Engineer: A lone tryptophan sits among glutamates at this largely helical site on a conserved domain protein from Ruminococcus.

The target sequence is: MCRKAGIKADRFTAALAKAVRGYEEVPISEIKRRIEAGEFILQGNITDGEVLKRLLSLYGKFTAEGLECQLYAGDEPCEVQYFKNLLESYKETEEWTEYIMDIEARENDEE

The starting binder, a nanobody, is: QGQLVESGGGLVQPGGSLRLSCADAGDSFRFYNMAWYRQAPGKERELVARINTHGFPRYADFVKGRFTISRDNAKSTLYLQMNSLKPEDTAMYYCARIMDLETGEKYWGQGTRVTVSA

Modelled complex:
Amino acid sequence: MCRKAGIKADRFTAALAKAVRGYEEVPISEIKRRIEAGEFILQGNITDGEVLKRLLSLYGKFTAEGLECQLYAGDEPCEVQYFKNLLESYKETEEWTEYIMDIEARENDEE
Amino acid sequence: QGQLVESGGGLVQPGGSLRLSCADAGDSFRFYNMAWYRQAPGKERELVARINTHGFPRYADFVKGRFTISRDNAKSTLYLQMNSLKPEDTAMYYCARIMDLETGEKYWGQGTRVTVSA
């Protein structure tokens, strides 16, 4: 299952649009349409660490500007800490996989 | 943030086994890294095991090989299987939800007592 991570906000502002356009080439009018329709402003595959970092950055910028916004895992509202926990878990998995591949490569070379 | 309720503690002979459970009454269990801690009388609370949101475990050095931490996100329940118990494992065992990775802030359960005696 390719579950999506996303962010929604309750109103359009120029600051919001500027922040979104830092990550996606999208018309300002489309950003406004997404907000007014209650759609995700930005979205991507939740297993993609770069998507999570992007969404966390937007969340920080939106809340620093006093906007109300909400992160989602699929259609489920979630907290900032969940995305941070996912990023940590992906790093742990990646490090373990690289370690195992290193060991297997060295064993094959020595044969 | 839901209440954490531990169960499964009890009195057991050396070499015995116990399975601890921790039920999270809230609806956010799956989002958090979880841990078991223990505290013996007169001692500071110490980490036993911790498990990330994907089920990857880590153990304190004194525990490896004897205890297994696991989680069931569908049931919002954390487990600790304790085998080959020793008298020095006697302690109050606490479930913890790790609330903030950077500060280490935790939400604690009430604890369940484990007594290992000859």

Analyst: Residues are numbered sequentially along each chain, not by an antibody scheme. All structures and binding changes here are computed, with nothing measured in a lab. Each variant is compared with the parent, the best design so far.

Engineer: Is p.Tyr32Asp + p.Thr53Val better, worse, or the same as the parent?

Analyst: Predicted worse, with no reliable pose. In the parent, CDR1's Tyr32 hydrogen-bonds to target Glu79 and rests against Gln81, while CDR2's Thr53 only grazes the helix. Aspartate may repel Glu79, but the two substitutions cannot be separated here.

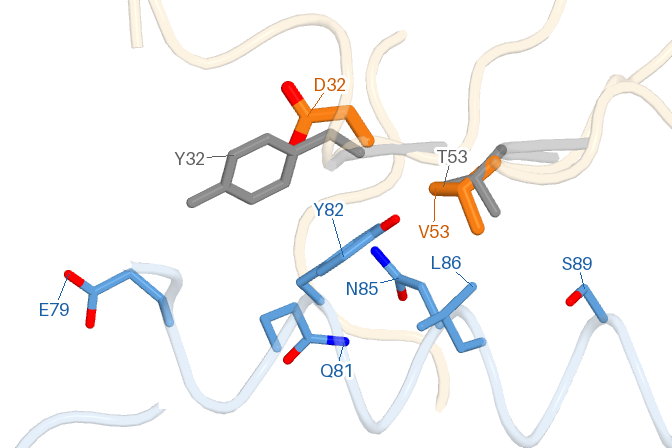
Substitutions p.Tyr32Asp + p.Thr53Val, old side chains gray and new orange, with target Glu79, Gln81, Tyr82, Asn85, Leu86 and Ser89 in blue. In every panel, a dashed line is a polar contact in that particular model; the text goes by what most predictions agree on, which may be fewer bonds.

Engineer: Would p.Phe31Leu make the binder better?

Analyst: Probably not; it is predicted worse. Phe31 in CDR1 lies against target Glu76, Cys78 and Tyr82. Leucine may cover that patch less well, though the variant cannot be placed confidently.

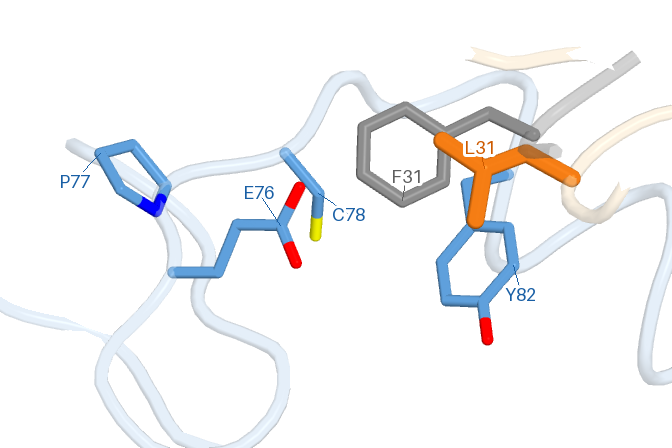
Substitution p.Phe31Leu beside target Glu76, Pro77, Cys78 and Tyr82.

Engineer: Is the effect of p.Thr53Ser on affinity positive, negative, or null?

Analyst: Negative, in the prediction. Binder Thr53 brushes target Tyr82, Asn85, Leu86 and Ser89. Serine lacks its methyl group, so lost nonpolar surface may matter, but there is no dependable pose to check.

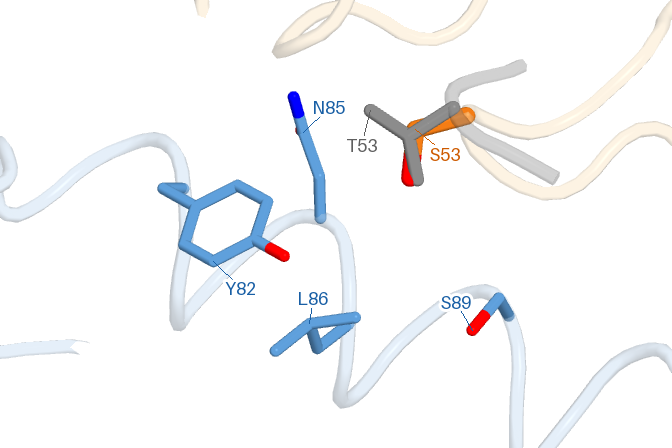
Substitution p.Thr53Ser with target Tyr82, Asn85, Leu86 and Ser89.

Engineer: I'm deciding whether to order p.His54Ile. Does it bind better or worse than the parent?

Analyst: Better; predicted binding improves, and it becomes the parent. In CDR2, isoleucine keeps histidine's packing against target Ser89 and Tyr90 but loses its hydrogen bond to Ser89. Binder Thr53 now bonds to that serine and touches target Asn85, suggesting a better-seated loop.

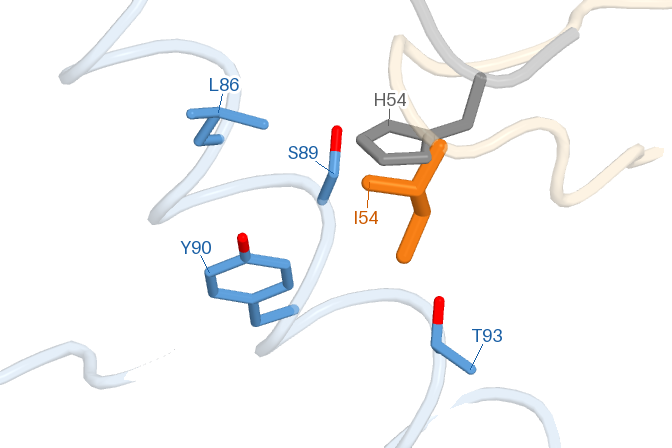
Substitution p.His54Ile with target Leu86, Ser89, Tyr90 and Thr93.

Engineer: Does p.Arg58Phe + p.Asp100Thr leave affinity intact?

Analyst: Predicted affinity actually increases, and both substitutions carry forward. In CDR2, Phe58 replaces arginine's salt bridge to target Glu92 with packing and still meets Trp96. CDR3's position 100 loses a negative charge but only skims target Gln81 either way. Neither substitution can take sole credit.

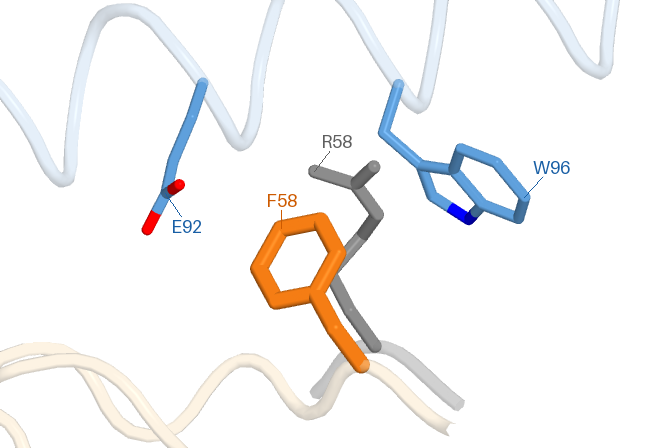
Substitution p.Arg58Phe beside target Glu92 and Trp96.

Engineer: Is p.Phe58Trp a stronger or weaker binder than the parent?

Analyst: Much weaker, as modelled. The larger ring loses steady contact with target Glu92 and Trp96, and binder Asn52 and Ile54 let go of target Thr93. Tryptophan may be too bulky here.

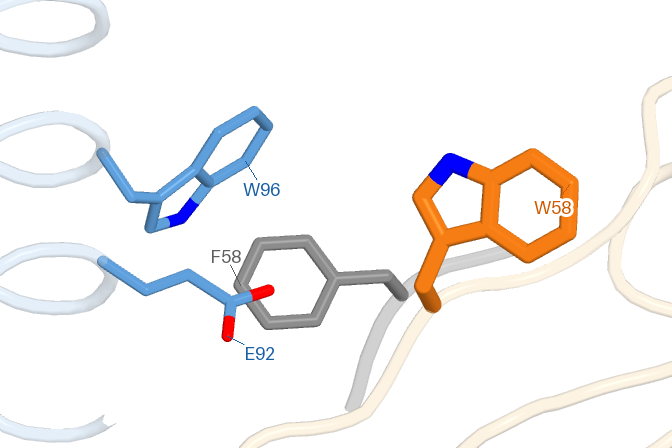
Substitution p.Phe58Trp beside target Glu92 and Trp96.

Engineer: Is p.Phe31Ile + p.Tyr32Thr better, worse, or the same?

Analyst: Predicted worse. Binder Ile31 keeps target Tyr82 and the backbone hydrogen bond to Asn85, but loses Glu76 and Cys78. Binder Thr32 drops the bond to target Glu79, and binder Arg30 loses its salt bridge to target Glu76. Either shortened side chain could be responsible.

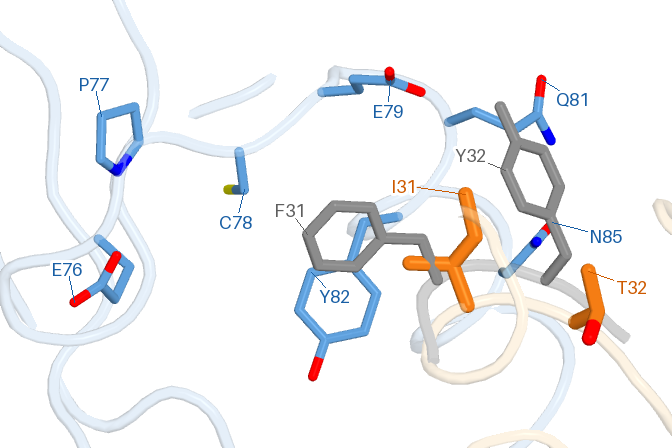
Substitutions p.Phe31Ile + p.Tyr32Thr with target Glu76, Cys78, Glu79, Tyr82 and Asn85.

Engineer: Would p.Arg30Lys + p.Phe58Val improve the binder?

Analyst: Probably not; the prediction looks far worse. Lys30 in CDR1 retains the salt bridge to target Glu76 without arginine's packing. Binder Val58 hardly reaches target Glu92 and misses Trp96, while CDR2 loses its hold on target Thr93. The blame cannot be divided.

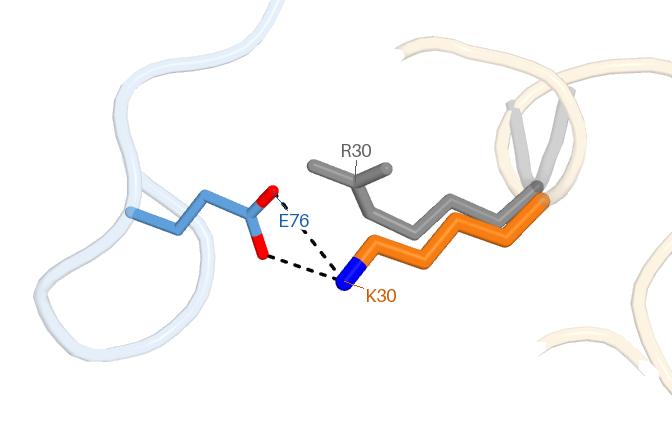
Substitution p.Arg30Lys beside target Glu76.

Engineer: Is the effect of p.Thr53Val alone positive, negative, or null?

Analyst: Positive, as predicted affinity rises, making this the parent. Valine swaps threonine's hydroxyl for a methyl, giving up hydrogen bonds to target Ser89 to nestle against Tyr82, Asn85 and Leu86. Binder Asn52 picks up a bond to that serine, though CDR2's contacts with target Thr93 go. The spot seems to prefer nonpolar packing. That points to p.Tyr32Asp as the liability in the earlier pair, although the parent differs.

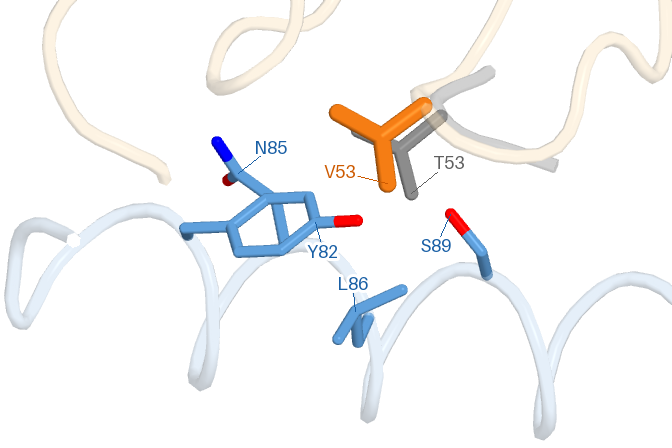
Substitution p.Thr53Val with target Tyr82, Asn85, Leu86 and Ser89.

Engineer: If I order p.Phe58Arg, should I expect better or worse binding?

Analyst: Neither; predicted binding is about the same, and the parent keeps Phe58. Both side chains lie against target Glu92, and arginine adds a salt bridge without evident benefit. The earlier paired gain therefore need not come from phenylalanine.

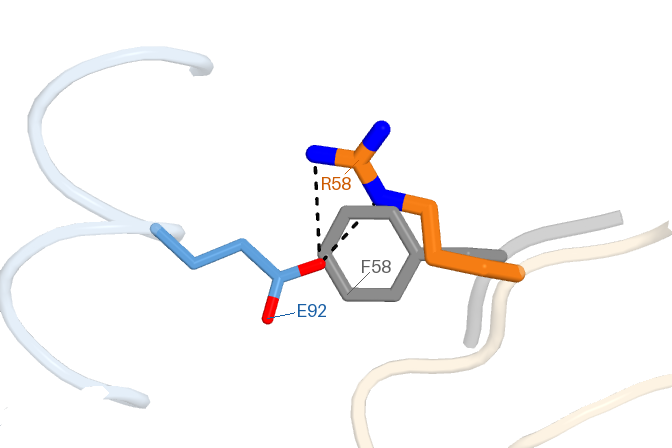
Substitution p.Phe58Arg beside target Glu92.

Engineer: Does p.Asn52Ala leave affinity intact?

Analyst: No, predicted affinity drops. Asn52 in CDR2 hydrogen-bonds to target Ser89 and Glu92, which alanine's side chain cannot do, probably explaining the loss. Binder Ile54 also slips off target Tyr90.

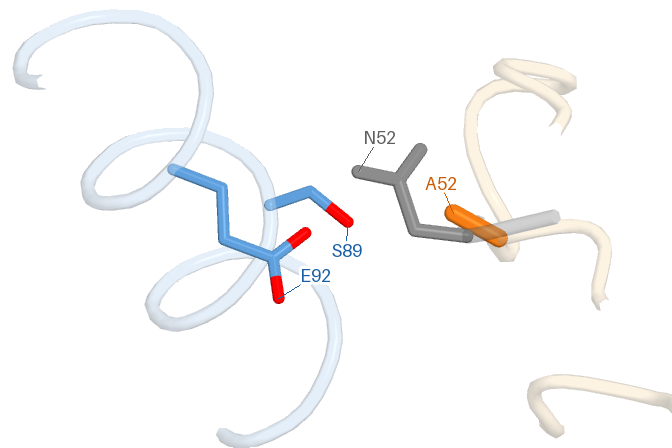
Substitution p.Asn52Ala with target Ser89 and Glu92.

Engineer: Is p.Val53Asn stronger or weaker than the parent?

Analyst: Far weaker, by prediction. Asparagine still touches target Asn85 and Leu86 and bonds to Ser89, but leaves Tyr82, while binder Asn52 loses its own bond to the serine. A polar group again seems a poor trade for valine's packing.

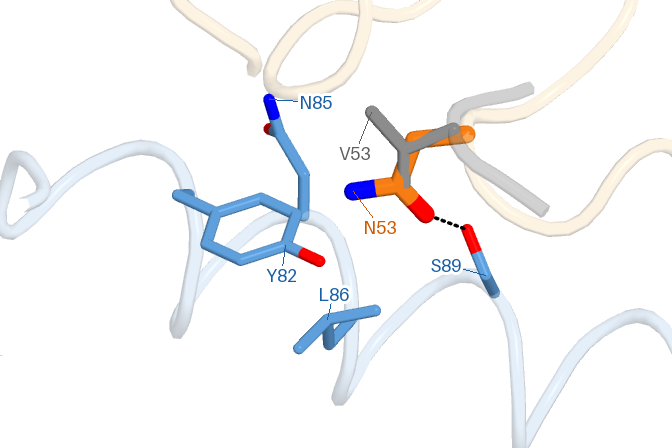
Substitution p.Val53Asn with target Tyr82, Asn85, Leu86 and Ser89.

Engineer: Is p.Asn52His + p.Phe58Lys better, worse, or the same?

Analyst: Predicted far worse. Binder His52 exchanges the bonds to target Ser89 and Glu92 for one to Asn85's backbone. Binder Lys58 finds no lasting contact, and binder Arg50 loses its salt bridge to target Glu92. Either substitution might drive this rearrangement.

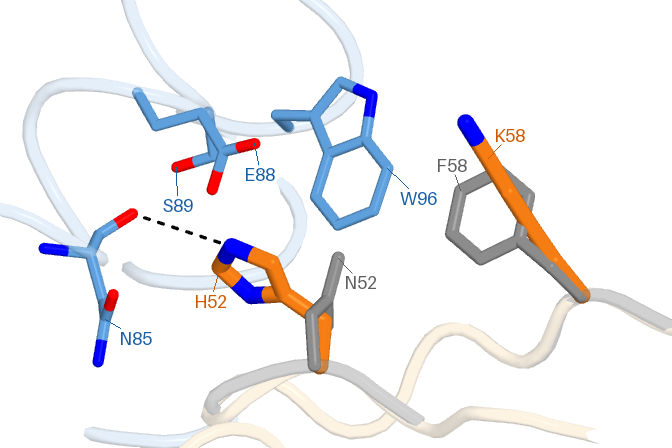
Substitutions p.Asn52His + p.Phe58Lys, the parent overlaid on the new pose, with target Asn85, Glu88, Ser89 and Trp96.

Engineer: Would p.Arg50Ile make the binder better?

Analyst: Probably not; modelled binding is worse. This CDR2 position trades its salt bridge with target Glu92 for packing against Trp96 and Ile100. The pose shifts and binder Asn52 loses its hydrogen bonds, which the new contacts apparently do not repay.

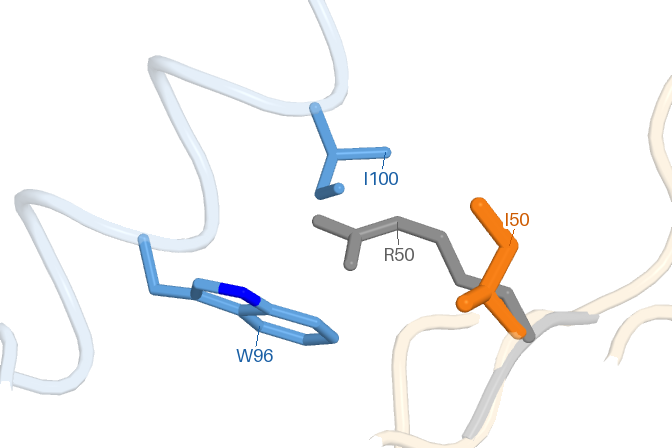
Substitution p.Arg50Ile, the parent overlaid on the new pose, with target Trp96 and Ile100.

Engineer: Is the effect of p.Leu101Val positive, negative, or null?

Analyst: Roughly null, as computed, so Leu101 stays in CDR3. Valine keeps the contacts with target Lys84 and Glu88 and adds Asn85, suggesting that a smaller aliphatic side chain suffices.

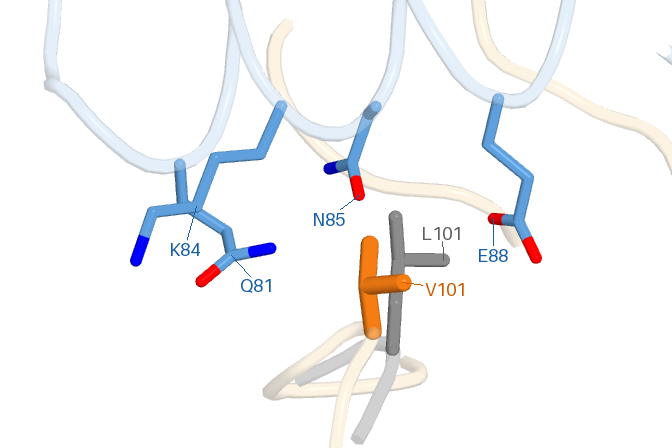
Substitution p.Leu101Val with target Gln81, Lys84, Asn85 and Glu88.

Engineer: I'm considering ordering p.Asn33Asp + p.Asn52Asp. Does it bind better or worse?

Analyst: Worse; predicted binding drops sharply, leaving no trustworthy pose. In the parent, CDR1's Asn33 touches target Asn85, and CDR2's Asn52 bonds to target Ser89 and Glu92. Added negative charge may be repelled by this acidic helix, though neither substitution is isolated.

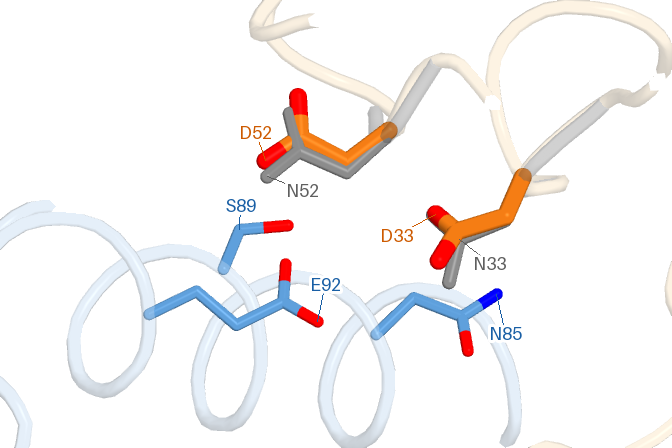
Substitutions p.Asn33Asp + p.Asn52Asp, overlaid on the parent's pose, with target Asn85, Ser89 and Glu92.

Engineer: Does p.Phe31Asp leave affinity intact?

Analyst: No, predicted affinity falls steeply. Aspartate keeps target Tyr82 and the backbone bond to Asn85 but loses Glu76, Cys78 and Glu79. It probably suffers both from lacking the ring and from facing like charges.

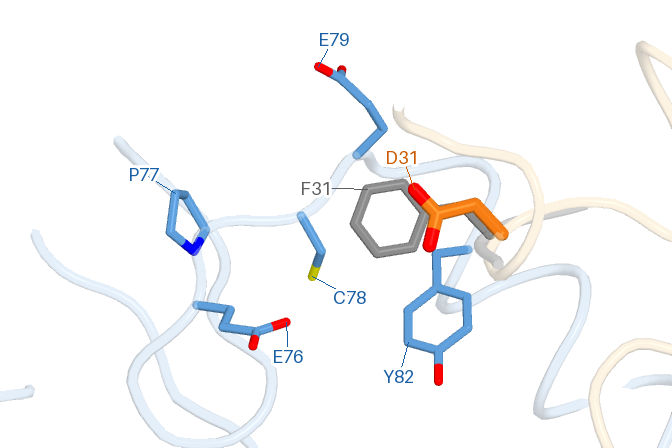
Substitution p.Phe31Asp with target Glu76, Pro77, Cys78, Glu79 and Tyr82.

Engineer: Which design is best overall?

Analyst: The one carrying p.Thr53Val + p.His54Ile + p.Arg58Phe + p.Asp100Thr, predicted to bind far better than the start, with a confidently modelled interface.

Its sequence is: QGQLVESGGGLVQPGGSLRLSCADAGDSFRFYNMAWYRQAPGKERELVARINVIGFPFYADFVKGRFTISRDNAKSTLYLQMNSLKPEDTAMYYCARIMTLETGEKYWGQGTRVTVSA

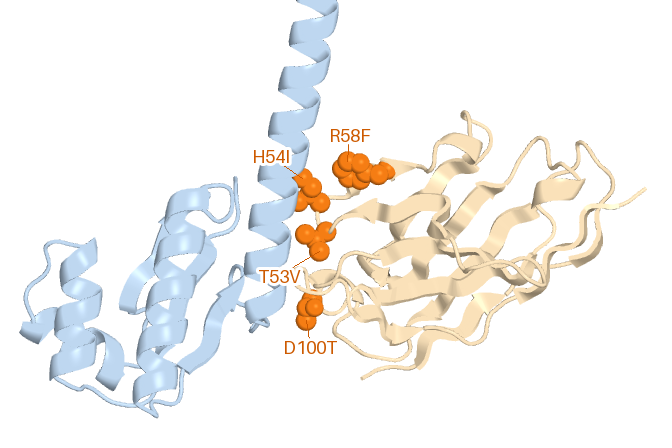
The final complex, target pale blue and binder pale orange, with side chains that differ from the start as orange spheres.

Engineer: What does this target want from a binder?

Analyst: In CDR1, the predictions favor aromatic Phe31 against the target's acidic loop and Tyr82. Binder Arg30 and Tyr32 probably help by engaging target Glu76 and Glu79, though that evidence comes from paired substitutions.

In CDR2, they favor branched nonpolar side chains at 53 and 54 against the target helix from Tyr82 to Tyr90, positive Arg50 facing target Glu92, and Asn52's neutral amide bridging target Ser89 and Glu92. Binder position 58 accepts phenylalanine or arginine, and 101 leucine or valine.

They disfavor smaller side chains at binder position 31, polar ones at 53, tryptophan at 58, and new acidic residues facing the target's glutamates.